# A nanobody against the strand and helices of a RelE/StbE toxin

The starting design was a 124-residue nanobody that sat across a β-strand and the neighbouring helices of the mRNA interferase RelE/StbE from Nocardiopsaceae.

Target sequence: MTNEGSRVFEVVFDGRAGKELGKLDKPVARRVYAAVMALAEEPRPEGGRRLSGHTDLWRIRVDDHRVVYSIDDGRLVVVALRVAHRRGVYRKL

Starting nanobody: EVQLVESGGGVVQPGGSLRLSCAASGFTFKDNFMYWYRQAAGIERELIASIIPGDIIEYADSVKGRFTISRDNSENTMYLQMNSLRAEDTGLYYCVKTDRVLTGRSPGSAFAHWGQGTLVTVSS

In silico complex, binder last:
């Protein structure tokens, strides 16, 4: 067991994620922003899931939205890549 | 090309007010992370206010209740209304564009665009 547990990551928004954040209703945008900021202290929260087929891509849920993000442990950076309403992908079968 | 031009600095007495402007070009203003930093001589730059997409606004504790950040997307201009100015507010004030969420550290030049700054002097 090591004493290196408390690391703080920088948080970056990709241009797409920033635009998507700006389109949300303000109360939702604030909750999404707060959840992404929390990743600075815990990039792998209990509510997060690793995306299949990707080593360092994760997603979290906030209300009816999902944030897809990447983790770079070497540089201590989290990049929010997408903010998408789950309704935005409509399945037809 | 990105350009950021600050204006509105000047000399003011303690308790006074100033309004800073940052005129921006070369990018879509409303979709970007915009910040005000200040720097006193010989001290590290200090993040004082932010406005990001969705109009999420945050302030440093040192300026909360005294400073107000805003923007006019139709004019591609960000403002900082500074009220109840104090001697410790003296410094060079910078407008900054970046995609990073800033926590008081200055980003490297590869991650941020900085204006040239506008000088605010609070003196009796």
């Amino acid at each position: 067991m090591t004493n290196e547990g408390s690391r703080v990551f920088e948080v970056v928004f990709d241009g797409r994620a920033g635009k998507e954040l700006g389109k949300l209703d303000k109360p939702v945008a604030r909750r999404v922003y707060a959840a992404v900021m929390a990743l600075a202290e815990e990039p792998r929260p209990e509510g997060g899931r690793r995306l299949s087929g990707h080593t360092d891509l994760w997603r979290i849920r906030v209300d009816d939205h999902r944030v897809v993000y990447s983790i770079d442990d070497g540089r201590l950076v989290v990049v929010a890549l997408r903010v998408a309403h789950r309704r935005g992908v409509y399945r037809k079968l | 090309e990105v350009q950021l031009v600050e204006s509105g600095g000047g000399v003011v007495q303690p308790g006074g007010s100033l309004r800073l402007s940052c005129a921006a070009s070369g990018f879509t203003f409303k979709d970007n992370f915009m910040y005000w930093y200040r720097q006193a001589a010989g001290i590290e730059r200090e993040l004082i206010a932010s406005i990001i997409p969705g109009d999420i606004i945050e302030y440093a504790d040192s300026v909360k209740g005294r400073f107000t950040i805003s923007r006019d997307n139709s004019e591609n201009t960000m403002y900082l209304q500074m009220n109840s100015l104090r001697a410790e507010d003296t410094g060079l004030y910078y407008c900054v564009k970046t995609d990073r969420v800033l926590t008081g550290r200055s980003p490297g030049s590869a991650f941020a665009h900085w204006g040239q700054g506008t000088l605010v002097t609070v003196s009796s």

The binder's CDR3 lay along the strand. Its Arg100 formed a salt bridge with target Glu10 and rested on Val12, while its Val101 made a main-chain hydrogen bond to target Val11 and nestled among Val11, Phe13, Tyr33 and Met37. CDR2 covered the helices, with Ile52 on target Tyr33, Pro53 on target Gly18, and Ile56 against target Leu21, Ala29, Arg30 and Tyr33. In CDR1, Asp31 met target Lys19 and Phe33 met target Phe13.

Numbering is sequential along each chain, without an antibody scheme. All structures and binding effects were computed, not measured. Each mutant was built on the incumbent, the best design up to that point.

## CDR1 and CDR2 against the helices

The first mutant combined I56Y with R100Y, and predicted affinity decreased. It could not be placed reliably on the target, so only the old contacts offered clues. Tyrosine could not replace the charge that Arg100 had presented to target Glu10, and a rigid ring may have fitted poorly where Ile56 had lain against the helices.

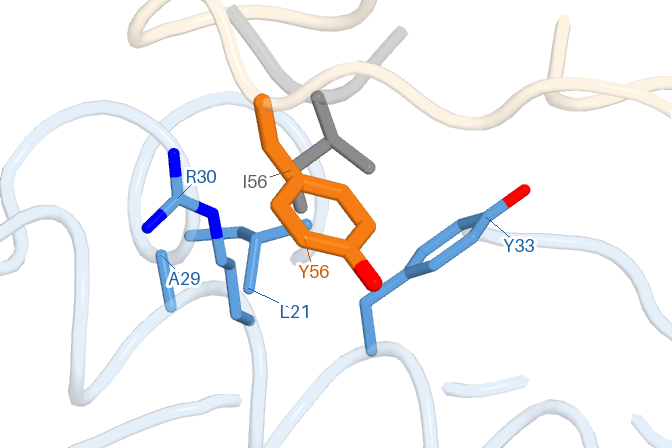
The I56Y edit, with the old side chain in gray, the new one in orange, and target Leu21, Ala29, Arg30 and Tyr33 in blue. Dashes in these pictures mark polar contacts in a single prediction; the text goes by what most predictions agree on, which may be fewer bonds.

With P53L and I56Q, both in CDR2, the modelled interaction got weaker, and the pose was uncertain. Proline had offered target Gly18 a compact ring while restraining the loop, which leucine would not do. Glutamine put a polar amide at a position that had faced mostly hydrocarbon. Either change could have been responsible.

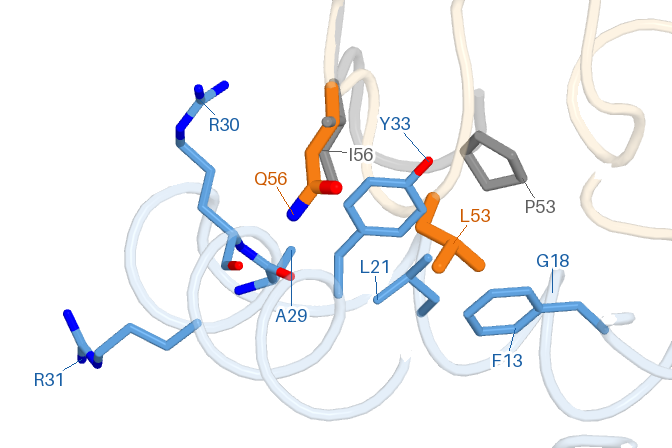
P53L and I56Q, laid onto the earlier design's pose, with target residues including Gly18, Leu21, Ala29 and Tyr33.

Pairing F33L in CDR1 with D99W in CDR3 gave weaker predicted binding, with no dependable placement. The binder lost the aromatic ring that had met target Phe13, and it acquired a bulky indole where Asp99 had only grazed target Val12 and Phe13.

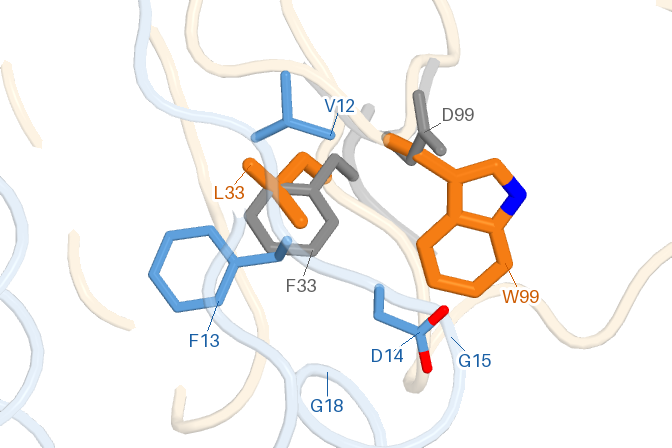
F33L and D99W beside target Val12, Phe13, Asp14, Gly15 and Gly18.

For F33H with G54H, predicted affinity decreased and the binding geometry was unresolved. Histidine kept a ring at binder position 33, but a smaller, more polar one, perhaps a poorer partner for target Phe13. Gly54 in CDR2 had skimmed target Gly22 and Lys26, possibly leaving little room for a side chain.

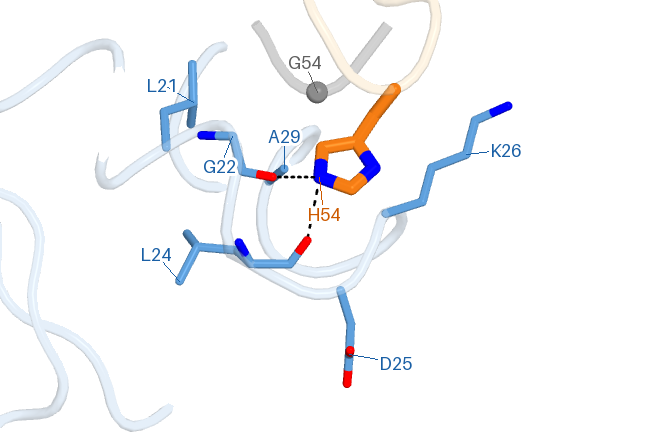
G54H near target Leu21, Gly22, Lys26 and Ala29.

Tryptophan at the same positions, F33W and G54W, made the modelled interaction weaker. No trustworthy pose emerged to show why, though crowding was plausible, as was the loss of glycine's backbone freedom. The starting design remained the incumbent.

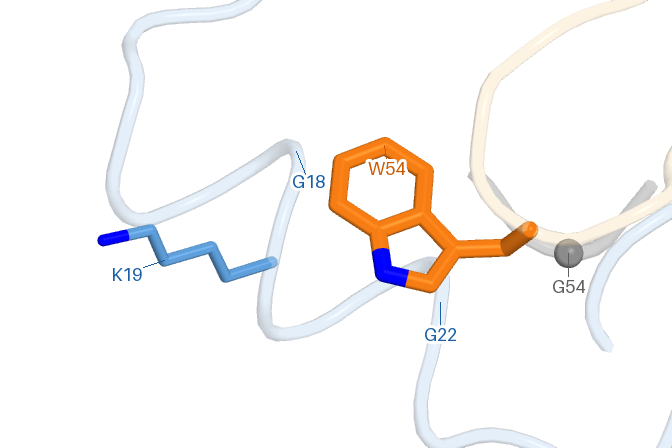
G54W with target Gly18, Lys19 and Gly22.

## The strand edge and the adjoining hydrophobic patch

The next mutant carried D99N and A112G, both in CDR3, and predicted affinity increased. Where aspartate had made only glancing contact, Asn99 settled against target Val12 and formed a main-chain hydrogen bond with target Phe13. That bond did not use the side chain, so removing the charge may simply have let the loop approach the strand. Position 112 had no persistent target contact before or after, but an effect on loop shape could not be excluded. Both edits were carried forward.

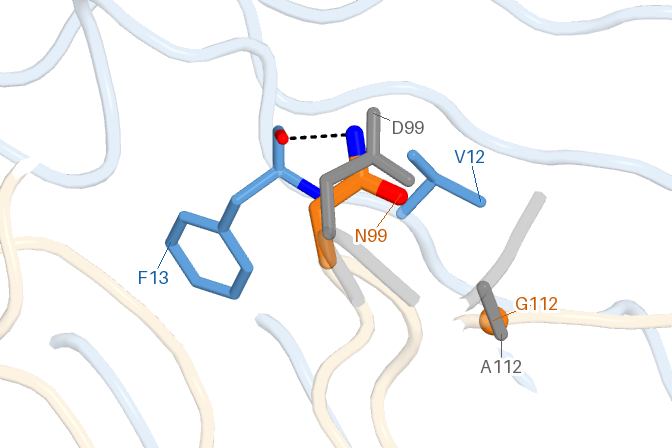
D99N and A112G, shown with target Val12 and Phe13.

Adjacent tyrosines in CDR2, G54Y and D55Y, made predicted binding much weaker. Binder Gly54 and Asp55 had both lain near target Lys26, and the mutant had no reliable pose. Two large rings probably strained or crowded this turn, which also lost a negative charge close to the lysine.

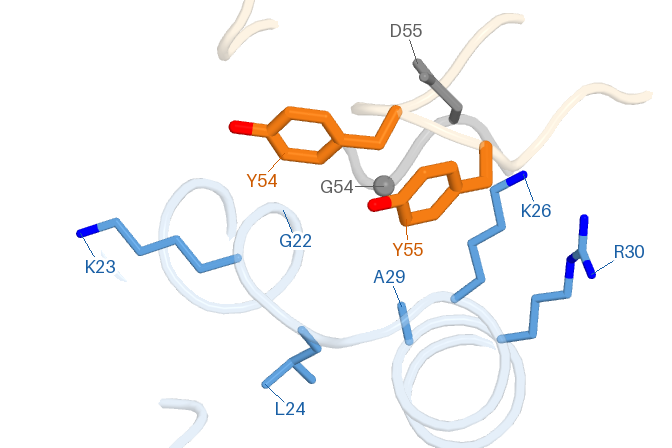
G54Y and D55Y among target Gly22, Lys23, Lys26 and Arg30.

I52G in CDR2 with R105S in CDR3 left predicted affinity about the same. Glycine gave up the isoleucine's contact with target Tyr33, but binder Phe33 now reached that tyrosine, and binder Ile56 picked up contact with target Leu21 again. The neighbours may thus have compensated. Neither residue at position 105 engaged the target consistently, and the edits were not kept.

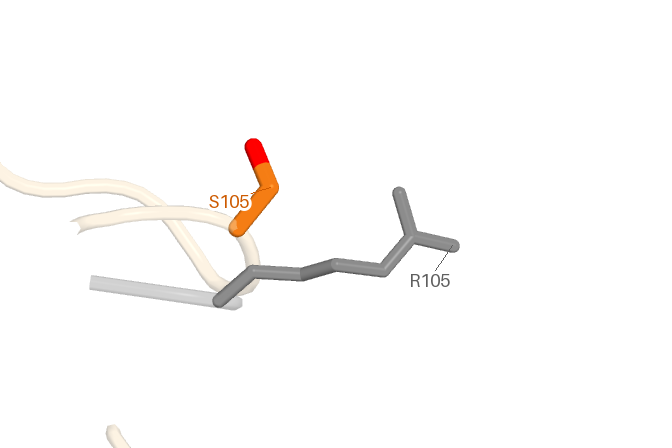
R105S, with no target residue near enough to draw.

When N99W and V101Y were introduced together, the modelled interaction got much weaker. Both CDR3 positions had been hydrogen bonded to the target strand, at Phe13 and Val11 respectively. Such pairing holds two backbones close, and large aromatic side chains may have prevented it, although the mutant's placement was too uncertain to tell.

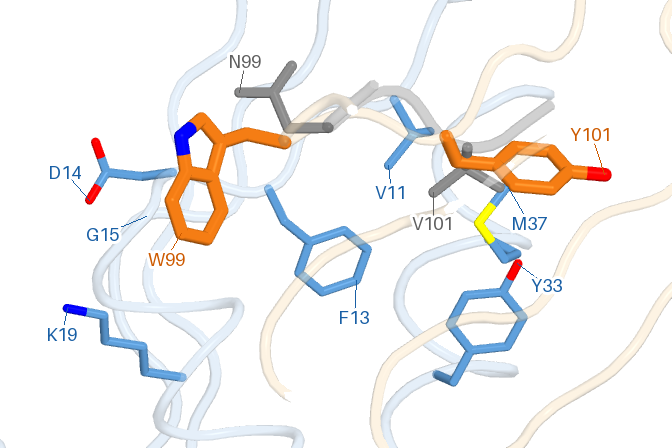
N99W and V101Y with target residues including Val11, Phe13, Tyr33 and Met37.

I52F together with V101I produced a large increase in predicted affinity. Phe52 kept the contact with target Tyr33, now ring against ring. Ile101 retained the main-chain bond to target Val11 and the packing with Val11, Phe13 and Met37, though no longer with Tyr33. Elsewhere, binder Phe33 gained contact with target Gly18 and Leu21, and binder Arg100 packed against its salt-bridge partner, Glu10. Modest additions of hydrophobic volume seemed to have improved the fit across the site, but the two contributions could not be separated. This mutant became the incumbent.

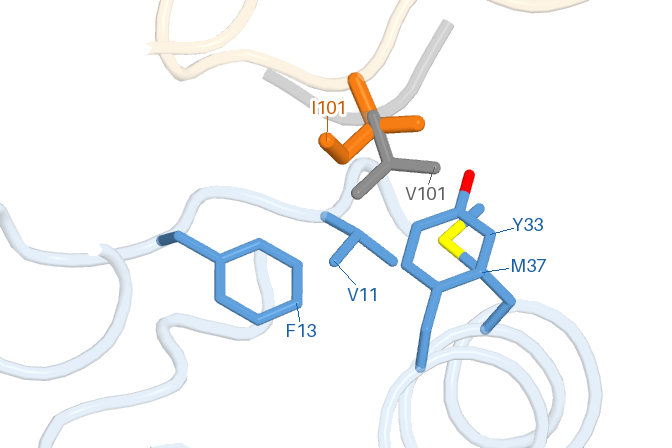
V101I surrounded by target Val11, Phe13, Tyr33 and Met37.

## The CDR2 turn

With I56L in CDR2 and T103S in CDR3, predicted binding was much weaker. Leu56 still met target Ala29, Arg30 and Tyr33 but lost Leu21, while position 103 stayed at the fringe near target Met37. The mutant also lost interactions that the incumbent had by then acquired: the packing and salt bridge between binder Asp55 and target Lys26, and a hydrogen bond from binder Asn99 to the backbone of target Phe13. Moving the side-chain branch at position 56 may have shifted how the binder sat, though T103S could have contributed.

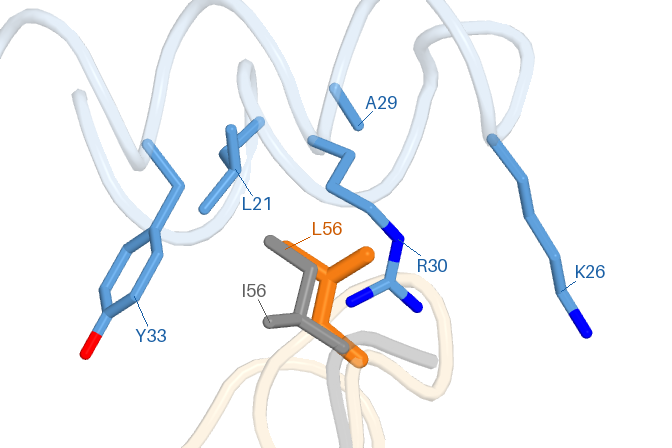
I56L against target Leu21, Lys26, Ala29, Arg30 and Tyr33.

The reversion F52I, combined with G54A, decreased predicted affinity. Ile52 still touched target Tyr33, and Ala54 only brushed the helical surface. However, binder Phe33 lost target Leu21, and binder Asp55 lost its packing and salt bridge with target Lys26. Either the missing ring or the added methyl could have nudged the loops out of position.

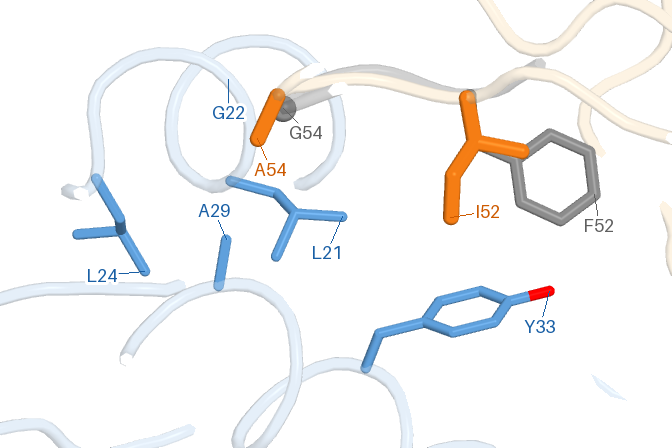
F52I and G54A with target Leu21, Gly22, Leu24, Ala29 and Tyr33.

## The rim and the centre of the site

The single edit P107V left the modelled interaction essentially unchanged. Neither proline nor valine at this CDR3 position made lasting contact with the target, and the proline's rigidity appeared dispensable. The incumbent was retained.

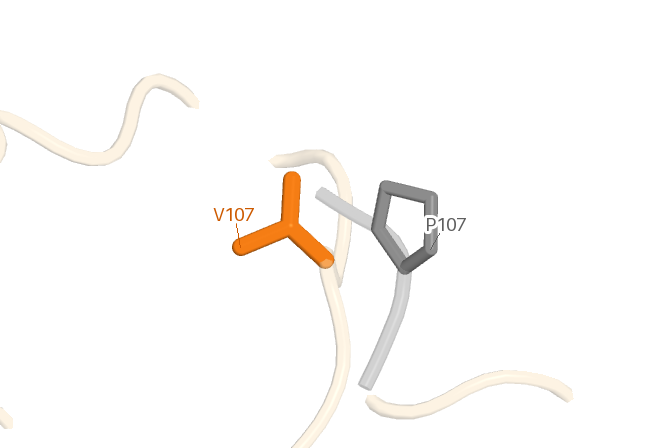
P107V, with the old binder laid onto the new pose and no target residue within drawing range.

After D31Y in CDR1, predicted binding was about as strong as before. Tyrosine kept the contact with target Lys19 and extended to Gly22 and Lys23. Contacts with flexible, exposed lysines often bury little hydrophobic surface, which may explain why the wider footprint brought no gain. Asp31 stayed.

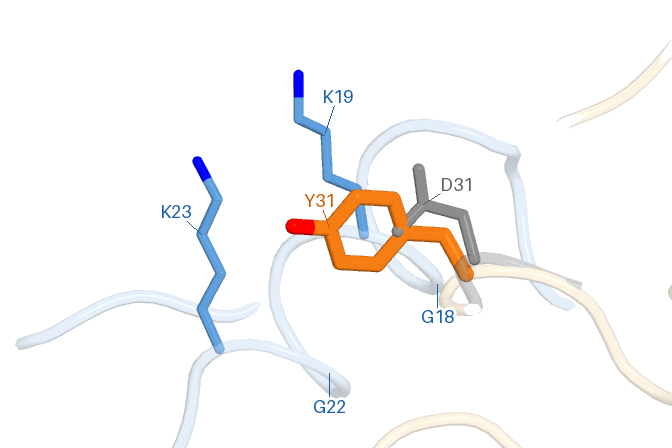
D31Y alongside target Gly18, Lys19, Gly22 and Lys23.

The mutant bearing F52Y and R100E showed a large decrease in predicted affinity and had no well-defined pose. Binder Arg100 had lain across target Glu10 and Val12, so a glutamate there would be expected to turn a salt bridge into repulsion. That seemed the likelier cause, but the new hydroxyl at binder position 52, which had faced target Tyr33, was not tested alone.

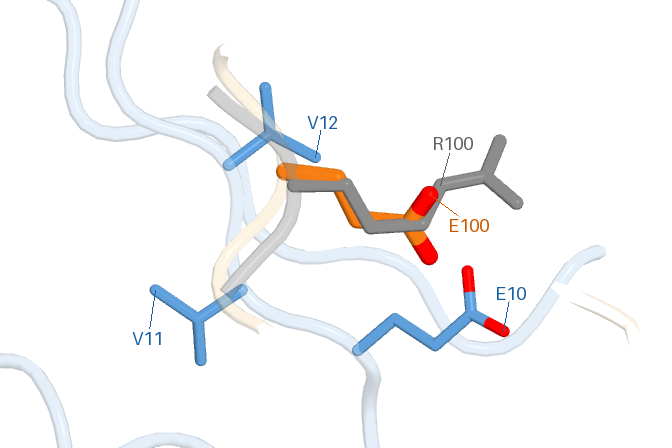
R100E beside target Glu10, Val11 and Val12.

On its own, I101W made the modelled interaction much weaker, and the binder could no longer be placed with confidence. Isoleucine had fitted among target Val11, Phe13 and Met37 while its backbone paired with the strand. An indole was probably too large to allow both, consistent with the earlier mutant that had tyrosine here.

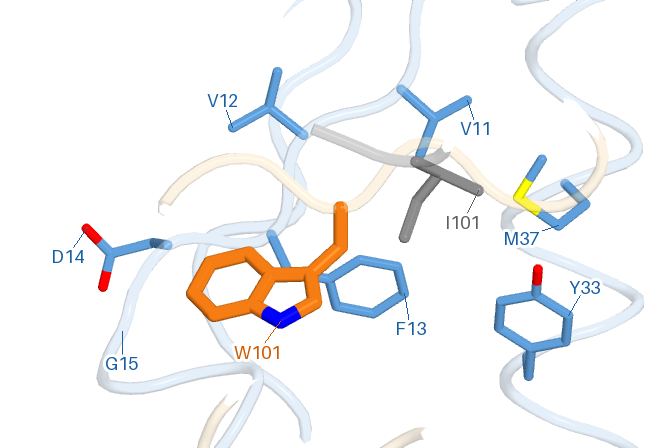
I101W, laid onto the earlier design's pose, with target residues including Val11, Phe13, Tyr33 and Met37.

## In and around the contact loops

T98S, at the base of CDR3, increased predicted affinity. Neither threonine nor serine held a steady contact with the target, so the contacts did not explain the gain. The smaller side chain might have helped position the strand-binding residues just after it. The edit was carried forward.

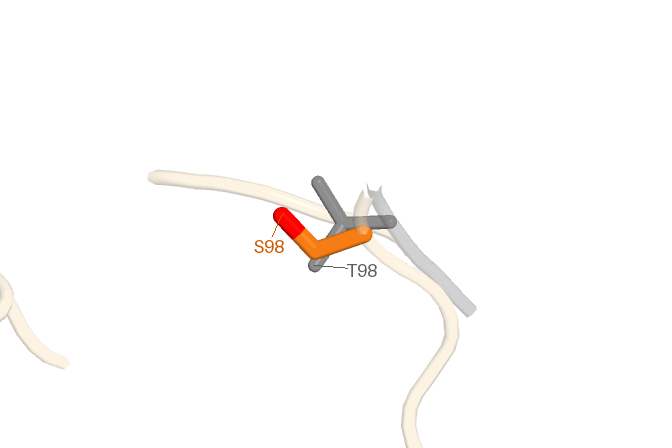
T98S, with no target residue close enough to be shown.

Adding F29L in CDR1 and S106T in CDR3 made predicted binding stronger. Neither position engaged the target consistently, before or after. An indirect effect on loop packing was possible, but the contacts revealed neither the cause nor which edit mattered. Both entered the incumbent.

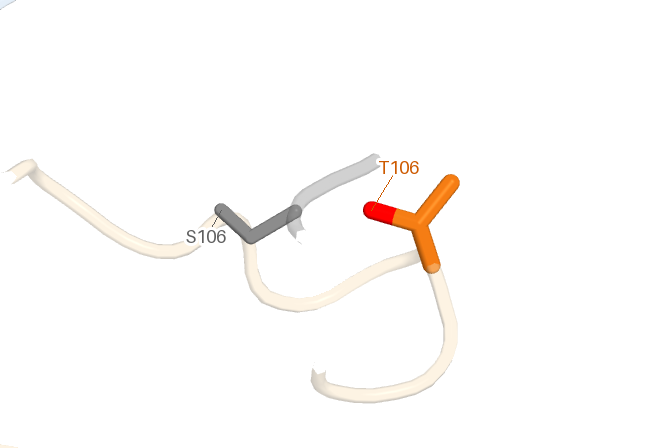
S106T, with the old binder laid onto the new pose and no target residue near enough to appear.

With F33V in CDR1 and D55E in CDR2, predicted affinity decreased sharply, and the binder adopted a different pose. Phe33 had spanned target Phe13, Gly18 and Leu21, whereas valine reached only Gly18. Glu55 kept the negative charge but lost the salt bridge to target Lys26. The missing ring may have unseated the binder, or the longer acid may have suited the turn poorly.

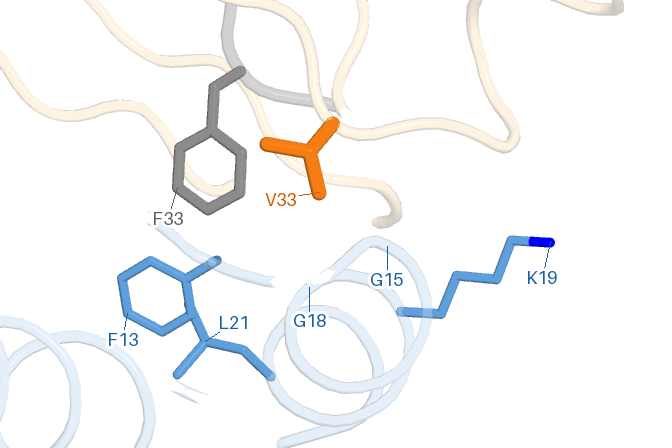
F33V with target Phe13, Gly15, Gly18, Lys19 and Leu21.

## The interface as a whole

The best design was the incumbent carrying F29L, I52F, T98S, D99N, V101I, S106T and A112G. Its predicted binding was much stronger than that of the starting nanobody, and its interface was modelled with confidence.

Final sequence: EVQLVESGGGVVQPGGSLRLSCAASGFTLKDNFMYWYRQAAGIERELIASIFPGDIIEYADSVKGRFTISRDNSENTMYLQMNSLRAEDTGLYYCVKSNRILTGRTPGSAFGHWGQGTLVTVSS

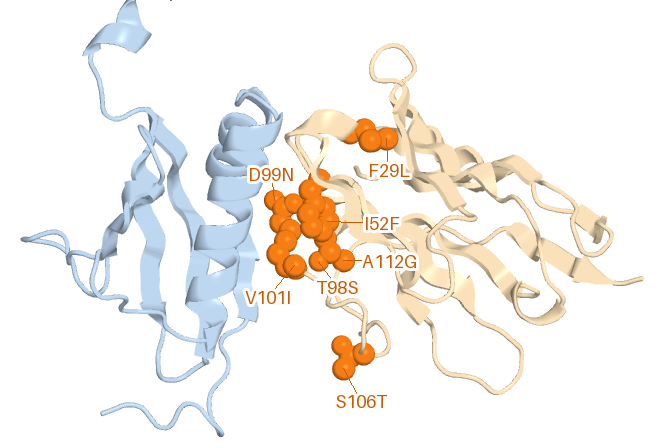
The final complex, with the target in pale blue, the binder in pale orange, and side chains that differ from the start as orange spheres.

Along the target strand, the predictions favored close backbone pairing by CDR3. That went with a small neutral Asn99 bonded to target Phe13, a positive Arg100 opposite target Glu10, and a β-branched Ile101 among target Val11, Phe13 and Met37. Over the helices, they favored aromatic Phe33 against target Phe13, Gly18 and Leu21, and Phe52 against target Tyr33, although an earlier design tolerated glycine at position 52. The rest of the CDR2 contact surface did best with compact Pro53 and Gly54, a short acidic Asp55 for target Lys26, and Ile56 reaching target Leu21.

The models argued against tryptophan at binder position 101. On the less direct evidence of paired edits, they also disfavored bulk at 54 or 99, loss of the positive charge at 100, and replacement of Phe33 or Ile56, even by similar residues. Extra contact at the rim brought no predicted benefit, whereas modest changes in the hydrophobic centre and in the loop residues supporting it did.